Interviewer: The target is a bacterial carrier domain-containing protein, with this sequence: MEKSEIKTKIIDMLNNLFPDFGVDTDILEFVDLIDDLGMDSMIFISIVIEVESTFDITVPDEMLLMENFRNVDEIIKIVENEINCKSAVKTNRG

The starting minibinder is: SAMPKMVLSMIENGAPTQEVAAALDIAFLQMNEETPPMIREISRAFIRVVRREREEAAAASGGEGAKANN

Backbone model:
């Protein structure tokens, strides 16, 4: 799955999860979800649920802290890492 | 801090998800060097509860017309 597709799906789910979000979805990519948008525990849990369902992955338990979901870029990193583990056994070419 | 233990107990006793979420908010605000392991455990436990509730709600509303095995 392409990174751009991952980002699009994440932005779409965040747009649905933050109540009364009247900001352009393009701005959502650059904001702090905790400090700027007021992420609470329910939104955090909902993001993890949607991420795990949408991408058919399991977020590692060690990543289950709100700080690891602070912004779109951090969520993309988690998703990319887990998709690479799920979709292939090939070497980490990094 | 006693907050993470209280949140886990709330989940185990079937407290409403809104109350668990409010308590978990406090647990996140009170996080210190020692609380992350229990917070992660609570987060996974709460994810399971919320996911199950949403899957059941979706099946009841989204599937009632589509999945009749008639």
């Amino acid at each position: 799955m392409e990174k751009s597709e991952i980002k699009t799906k994440i932005i779409d789910m965040l747009n649905n999860l933050f109540p009364d979000f009247g900001v352009d979805t393009d701005i959502l990519e650059f904001v702090d979800l905790i400090d700027d948008l007021g992420m609470d525990s329910m939104i955090f849990i909902s993001i993890v649920i949607e991420v795990e369902s949408t991408f058919d992955i399991t977020v590692p338990d060690e990543m289950l802290l709100m700080e690891n979901f602070r912004n779109v870029d951090e969520i993309i990193k988690i998703v990319e890492n887990e998709i690479n583990c799920k979709s292939a056994v090939k070497t980490n070419r990094g | 801090s006693a907050m993470p233990k209280m949140v886990l107990s709330m989940i185990e006793n079937g407290a409403p998800t809104q109350e668990v979420a409010a308590a978990l908010d406090i647990a996140f605000l009170q996080m210190n060097e020692e609380t992350p392991p229990m917070i992660r455990e609570i987060s996974r436990a709460f994810i399971r509860v919320v996911r199950r509730e949403r899957e059941e709600a979706a099946a009841a509303s989204g599937g009632e017309g589509a999945k009749a095995n008639n």

Designer: All structures and outcomes here are computed predictions, and none has been confirmed by experiment.

Interviewer: The first design changes the binder's methionine 31 to tyrosine and arginine 51 to valine. What do the original residues touch?

Designer: Met31 rests on the target's Leu65, and Arg51 forms a salt bridge with its Glu52. The pair gives a large predicted loss. Tyr31 only grazes Leu65, Val51 contacts the target's Ile49 without replacing the salt bridge, and the binder's Ser43 loses a hydrogen bond. Either mutation could be responsible, and the starting design remains the incumbent.

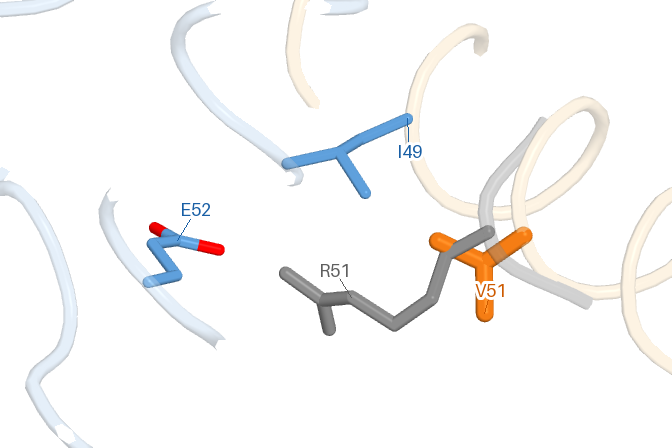
Arginine 51 to valine near the target's Ile49 and Glu52, with the old side chain gray, the new one orange and target residues blue. Dashes in these pictures mark polar contacts in a single prediction; a bond that most other predictions lack is treated as absent in the text.

Interviewer: What about leucine 24 to glutamate with arginine 44 to tyrosine?

Designer: Leu24 lies against the target's Ser41. Arg44 forms salt bridges with the target's Glu52 and Asp61, hydrogen-bonds to its Val59 backbone and touches its Leu64. This design underperforms badly in silico, with no reliable binding pose. Removing a positive charge and adding a negative one probably suits this acidic target poorly, though the effects cannot be separated.

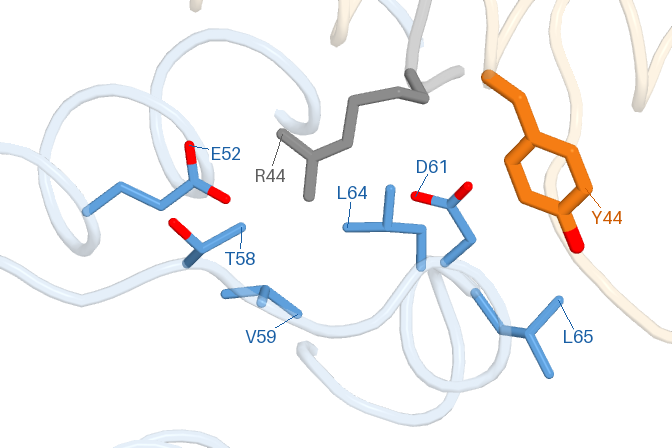
Arginine 44 to tyrosine, with the target's Glu52, Val59, Asp61 and Leu64.

Interviewer: And arginine 40 to tyrosine on its own?

Designer: Arg40 runs along the target's Asp61, Glu62 and Leu65, donating a hydrogen bond to the Glu62 backbone. The result is a predicted loss. Tyrosine touches the same residues but lacks that bond, and the binder's Ile39 and Phe46 each give up a contact. Bulk alone apparently cannot replace a flexible, positively charged donor here.

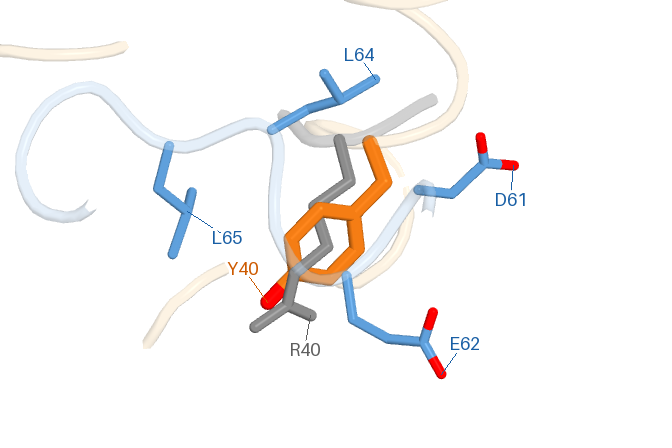
Arginine 40 to tyrosine beside the target's Asp61, Glu62 and Leu65.

Interviewer: How does serine 43 to alanine fare?

Designer: Ser43, in the binder's third helix, hydrogen-bonds to the backbone of the target's Leu64. The predicted loss is large. Alanine touches Leu64 but has no hydroxyl, and the binder's Phe28 loses contact with the target's Leu65. The serine likely satisfies a backbone group that is costly to cover without a partner.

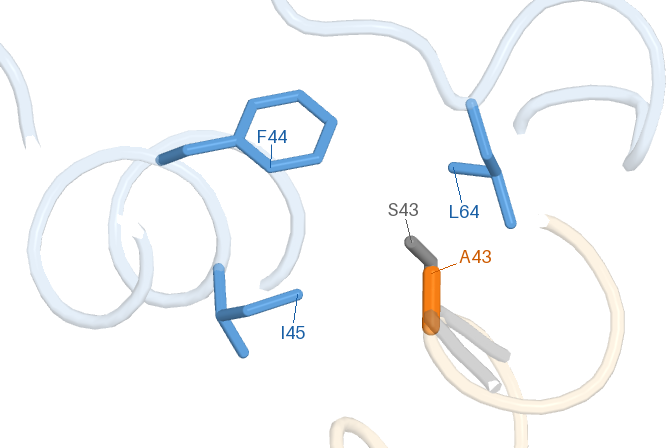
Serine 43 to alanine, with the target's Phe44, Ile45 and Leu64.

Interviewer: Next is alanine 21 to proline.

Designer: Ala21, in the second helix, sits against the target's Met42. The design falls far below the incumbent in silico and yields no trustworthy complex. Proline lacks the backbone hydrogen that a helix needs, so it may distort the stretch facing the target's Ser41 and Met42.

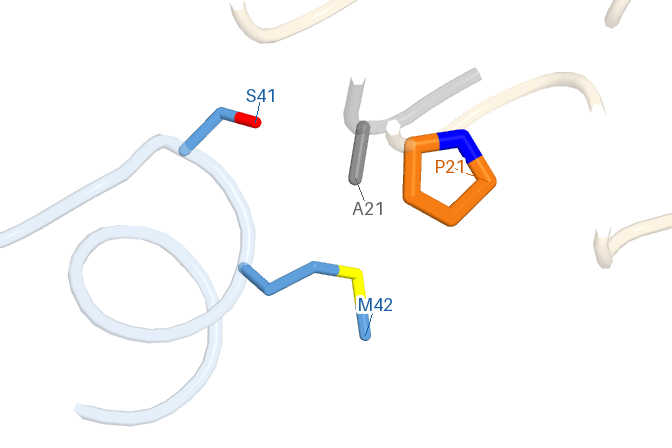
Alanine 21 to proline near the target's Ser41 and Met42.

Interviewer: What happens with phenylalanine 46 to tyrosine and arginine 51 to tyrosine?

Designer: Phe46 covers the target's Met42 and Ile45, while Arg51 pairs with its Glu52. A large predicted loss follows, and the binder's placement becomes uncertain. A hydroxyl on a greasy patch could be the cause, as could the removed charge.

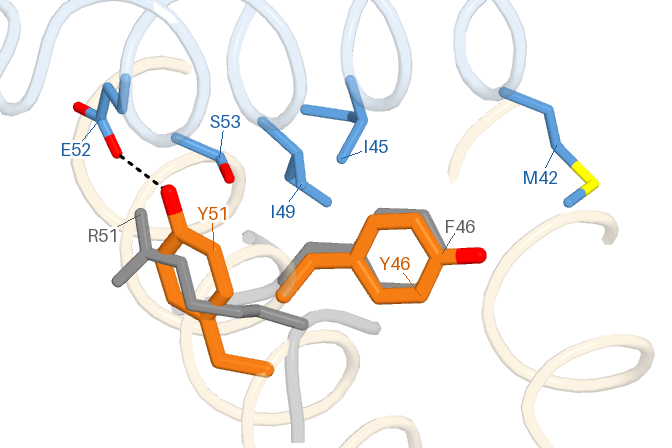
Phenylalanine 46 to tyrosine and arginine 51 to tyrosine, with the target's Met42, Ile45, Ile49 and Glu52.

Interviewer: And isoleucine 47 to valine?

Designer: Ile47 nestles among the target's Ile45, Val48 and Leu64. This design outperforms the incumbent in silico and replaces it. Valine keeps Ile45 and Val48 but no longer reaches Leu64. The contacts alone do not explain the gain; perhaps a shorter branched side chain lets the helix settle more comfortably.

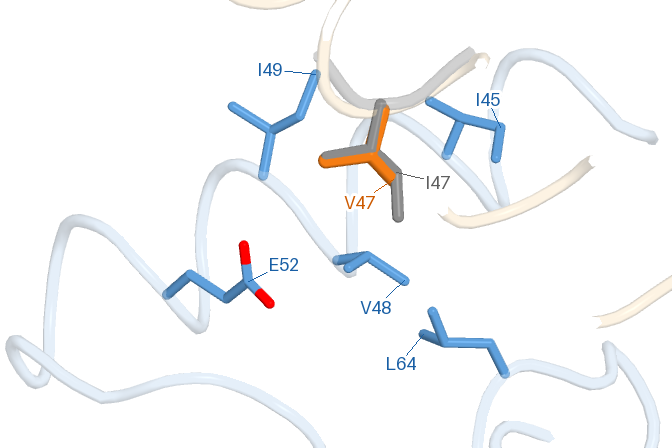
Isoleucine 47 to valine among the target's Ile45, Val48 and Leu64.

Interviewer: With Val47 in place, what do arginine 40 to proline and arginine 51 to aspartate do?

Designer: In the incumbent, Arg40 bonds to the target's Glu62 backbone and touches its Leu65, while Arg51 meets its Ile49 and Glu52. Together the mutations bring a large predicted loss. Pro40 retains only Leu65, and Asp51 hardly reaches Ile49. Proline may strain the helix and aspartate may repel Glu52. A new salt bridge from the binder's Arg54 to the target's Glu50 does not compensate.

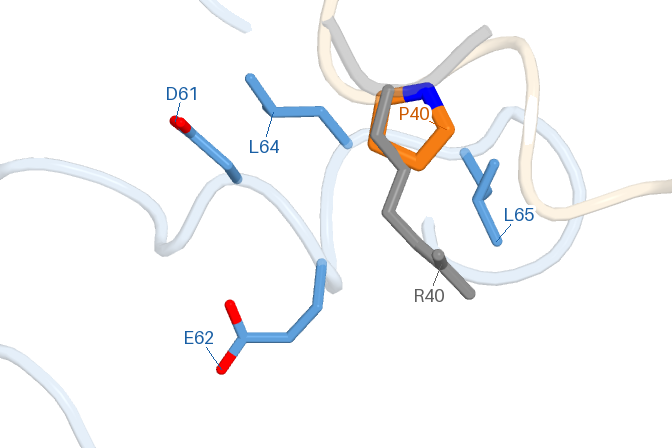
Arginine 40 to proline, with the target's Asp61, Glu62, Leu64 and Leu65.

Interviewer: How about leucine 24 to histidine?

Designer: Leu24 leans on the target's Ser41. The design underperforms in silico, even though histidine hydrogen-bonds to Ser41 and reaches the target's Phe44. The binder's Phe46 meanwhile loses the target's Met42. Leucine's nonpolar shape may matter more here than an added bond.

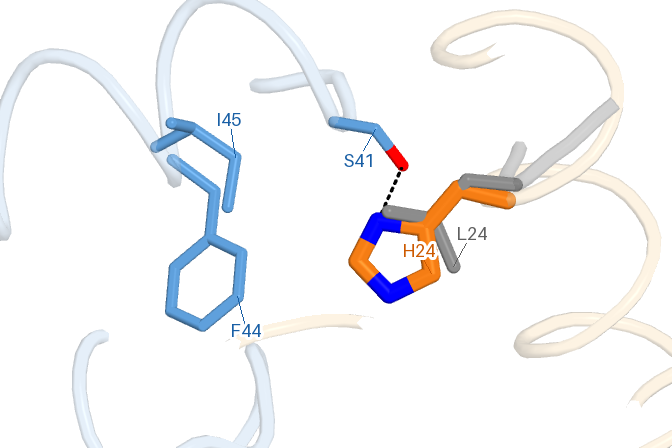
Leucine 24 to histidine beside the target's Ser41, Phe44 and Ile45.

Interviewer: What does the binder's alanine 45 to lysine do?

Designer: Ala45 has no stable contact with the target. The mutation produces a predicted gain and joins Val47 in the incumbent. Lysine makes no stable contact either, so any explanation is indirect: extra positive charge may complement the acidic target from a distance.

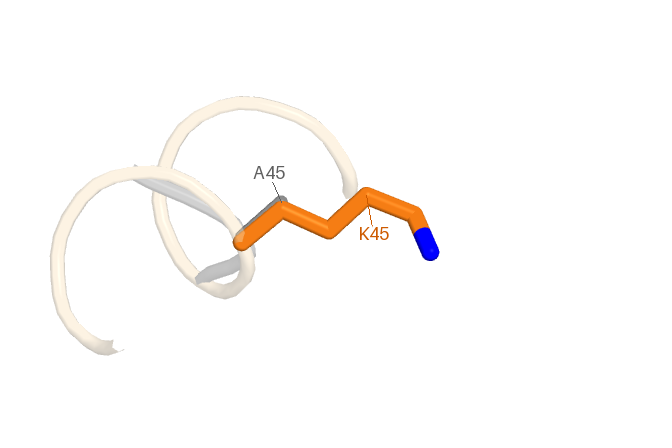
Alanine 45 to lysine, with no target residue close enough to be drawn.

Interviewer: And leucine 24 to alanine?

Designer: This replaces the same leucine against the target's Ser41, and the predicted loss is large. Alanine scarcely reaches Ser41, the binder's Asp25 loses a hydrogen bond to it, and the binder's Phe28 comes off the target's Leu65. Taken with histidine, this suggests the position needs both bulk and nonpolar character.

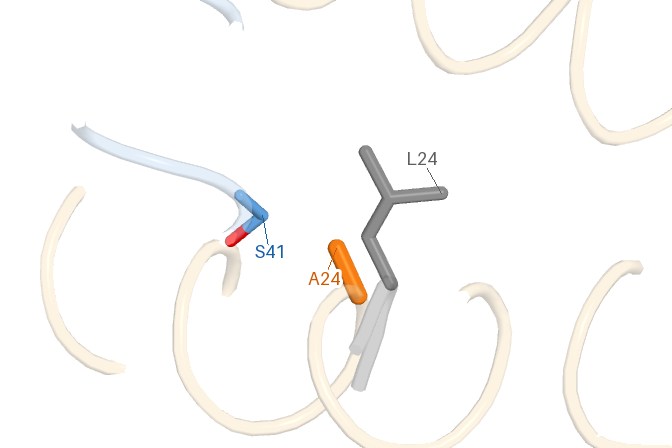
Leucine 24 to alanine next to the target's Ser41.

Interviewer: What about proline 36 to lysine together with glutamate 64 to glycine?

Designer: Pro36 just brushes the target's Leu65, and the binder's Glu64 has no lasting target contact. The pair outperforms the incumbent in silico, so both are carried forward. Lys36 lies along Leu65 and forms a salt bridge with the target's Glu67, while Gly64 stays out of contact. The bridge is a plausible cause, but removing a negative charge may also help, and neither mutation appears alone.

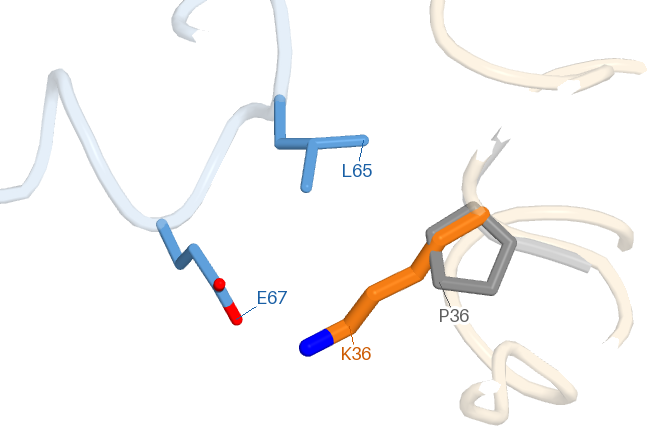
Proline 36 to lysine, with the target's Leu65 and Glu67.

Interviewer: How does lysine 5 to leucine compare?

Designer: Lys5, in the binder's first helix, makes no persistent target contact. The prediction is essentially unchanged, so the incumbent stays. Leucine makes none either, and this particular charge seems dispensable.

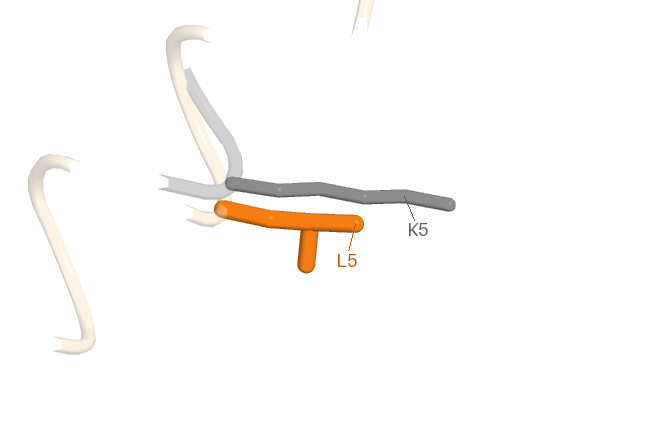
Lysine 5 to leucine, with no target residue near enough to show.

Interviewer: And serine 9 to arginine?

Designer: Ser9 is likewise off the interface. The design ties with the incumbent in silico and is not kept. Arginine finds no partner, which suggests that positive charge does not help just anywhere.

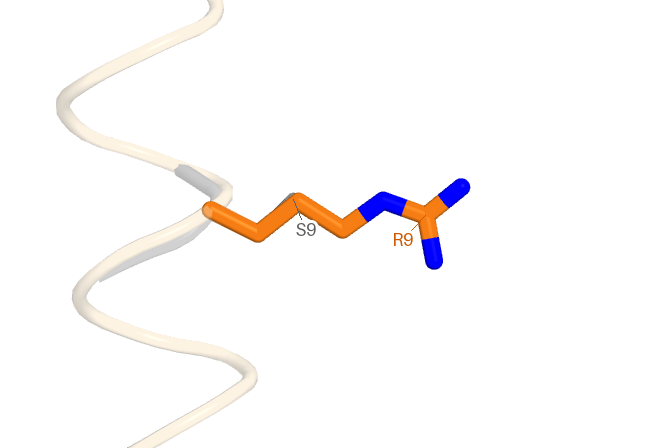
Serine 9 to arginine, with no target residue within drawing range.

Interviewer: What comes of arginine 40 to asparagine with valine 50 to leucine?

Designer: Arg40 spans the target's Asp61, Glu62 and Leu65 with its bond to the Glu62 backbone, and Val50 rests on the target's Ile45 and Ile49. This is a predicted loss. Leu50 additionally reaches the target's Met42, but Asn40 loses both the bond and Leu65, and the binder's Lys36 loses its salt bridge. That fits a preference for arginine at 40, although leucine may share the blame.

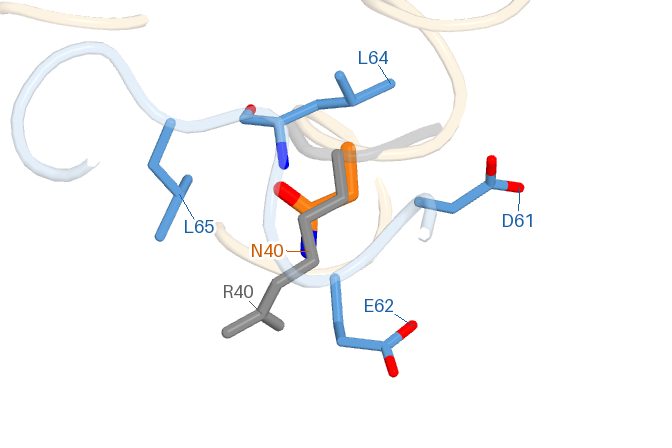
Arginine 40 to asparagine near the target's Asp61, Glu62 and Leu65.

Interviewer: And alanine 21 to glycine?

Designer: Ala21 contacts the target's Met42. There is no appreciable predicted change, and alanine stays. Glycine only skims the target's Ser41 and Met42, so the methyl contact appears to contribute little. Proline's effect here more likely comes from its ring and backbone constraints.

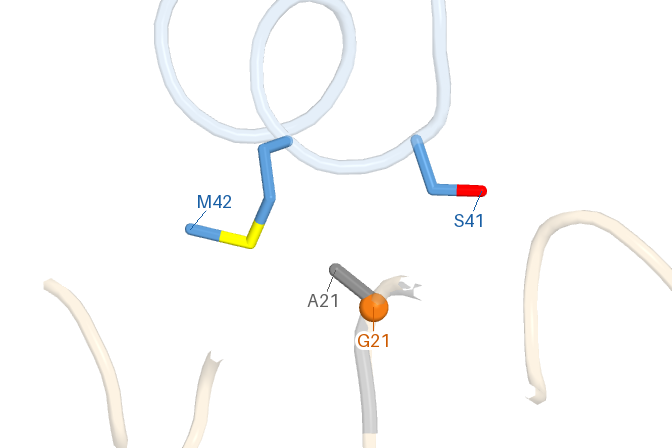
Alanine 21 to glycine beside the target's Ser41 and Met42.

Interviewer: Which design is best overall?

Designer: The one combining isoleucine 47 to valine, alanine 45 to lysine, proline 36 to lysine and glutamate 64 to glycine. It far outperforms the start in silico, with a confidently predicted interface.

Its sequence is: SAMPKMVLSMIENGAPTQEVAAALDIAFLQMNEETKPMIREISRKFVRVVRREREEAAAASGGGGAKANN

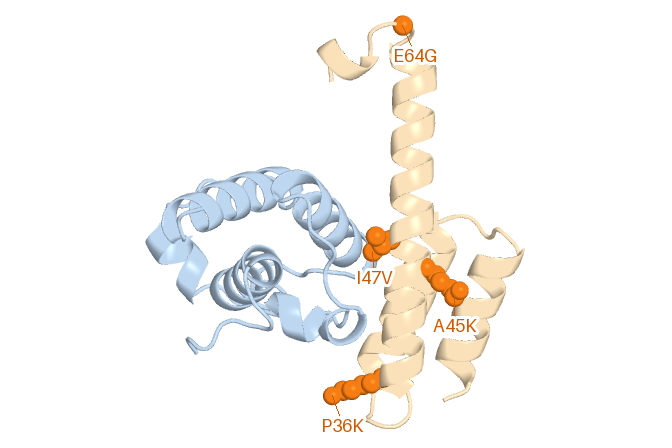
The final complex, with the target pale blue, the binder pale orange and the side chains that differ from the start as orange spheres.

Interviewer: So what does this target want from a binder?

Designer: The predictions favor a nonpolar core with well-placed polar partners around it. The binder's Phe46, Val47 and Val50 cover the target's Met42, Ile45, Val48 and Ile49, with valine preferred over isoleucine at 47. Its Phe28 and Ile39 meet the target's Leu65, and position 24 favors leucine against the target's Ser41, where the binder's Asp25 hydrogen-bonds.

Single mutations support keeping the binder's Ser43 and Arg40, which bond to the target's backbone at Leu64 and Glu62. Binder residues Arg44 and Lys36 pair with target acids, Arg44 with Glu52 and Asp61 and Lys36 with Glu67, though they and Arg51 change only alongside other mutations. Lysine at binder position 45 is favored without a direct contact.

The predictions argue against proline at binder position 21, a small or polar residue at 24, and giving up the hydrogen bonds at 40 and 43. More tentatively, they disfavor replacing the interface arginines with neutral or acidic residues.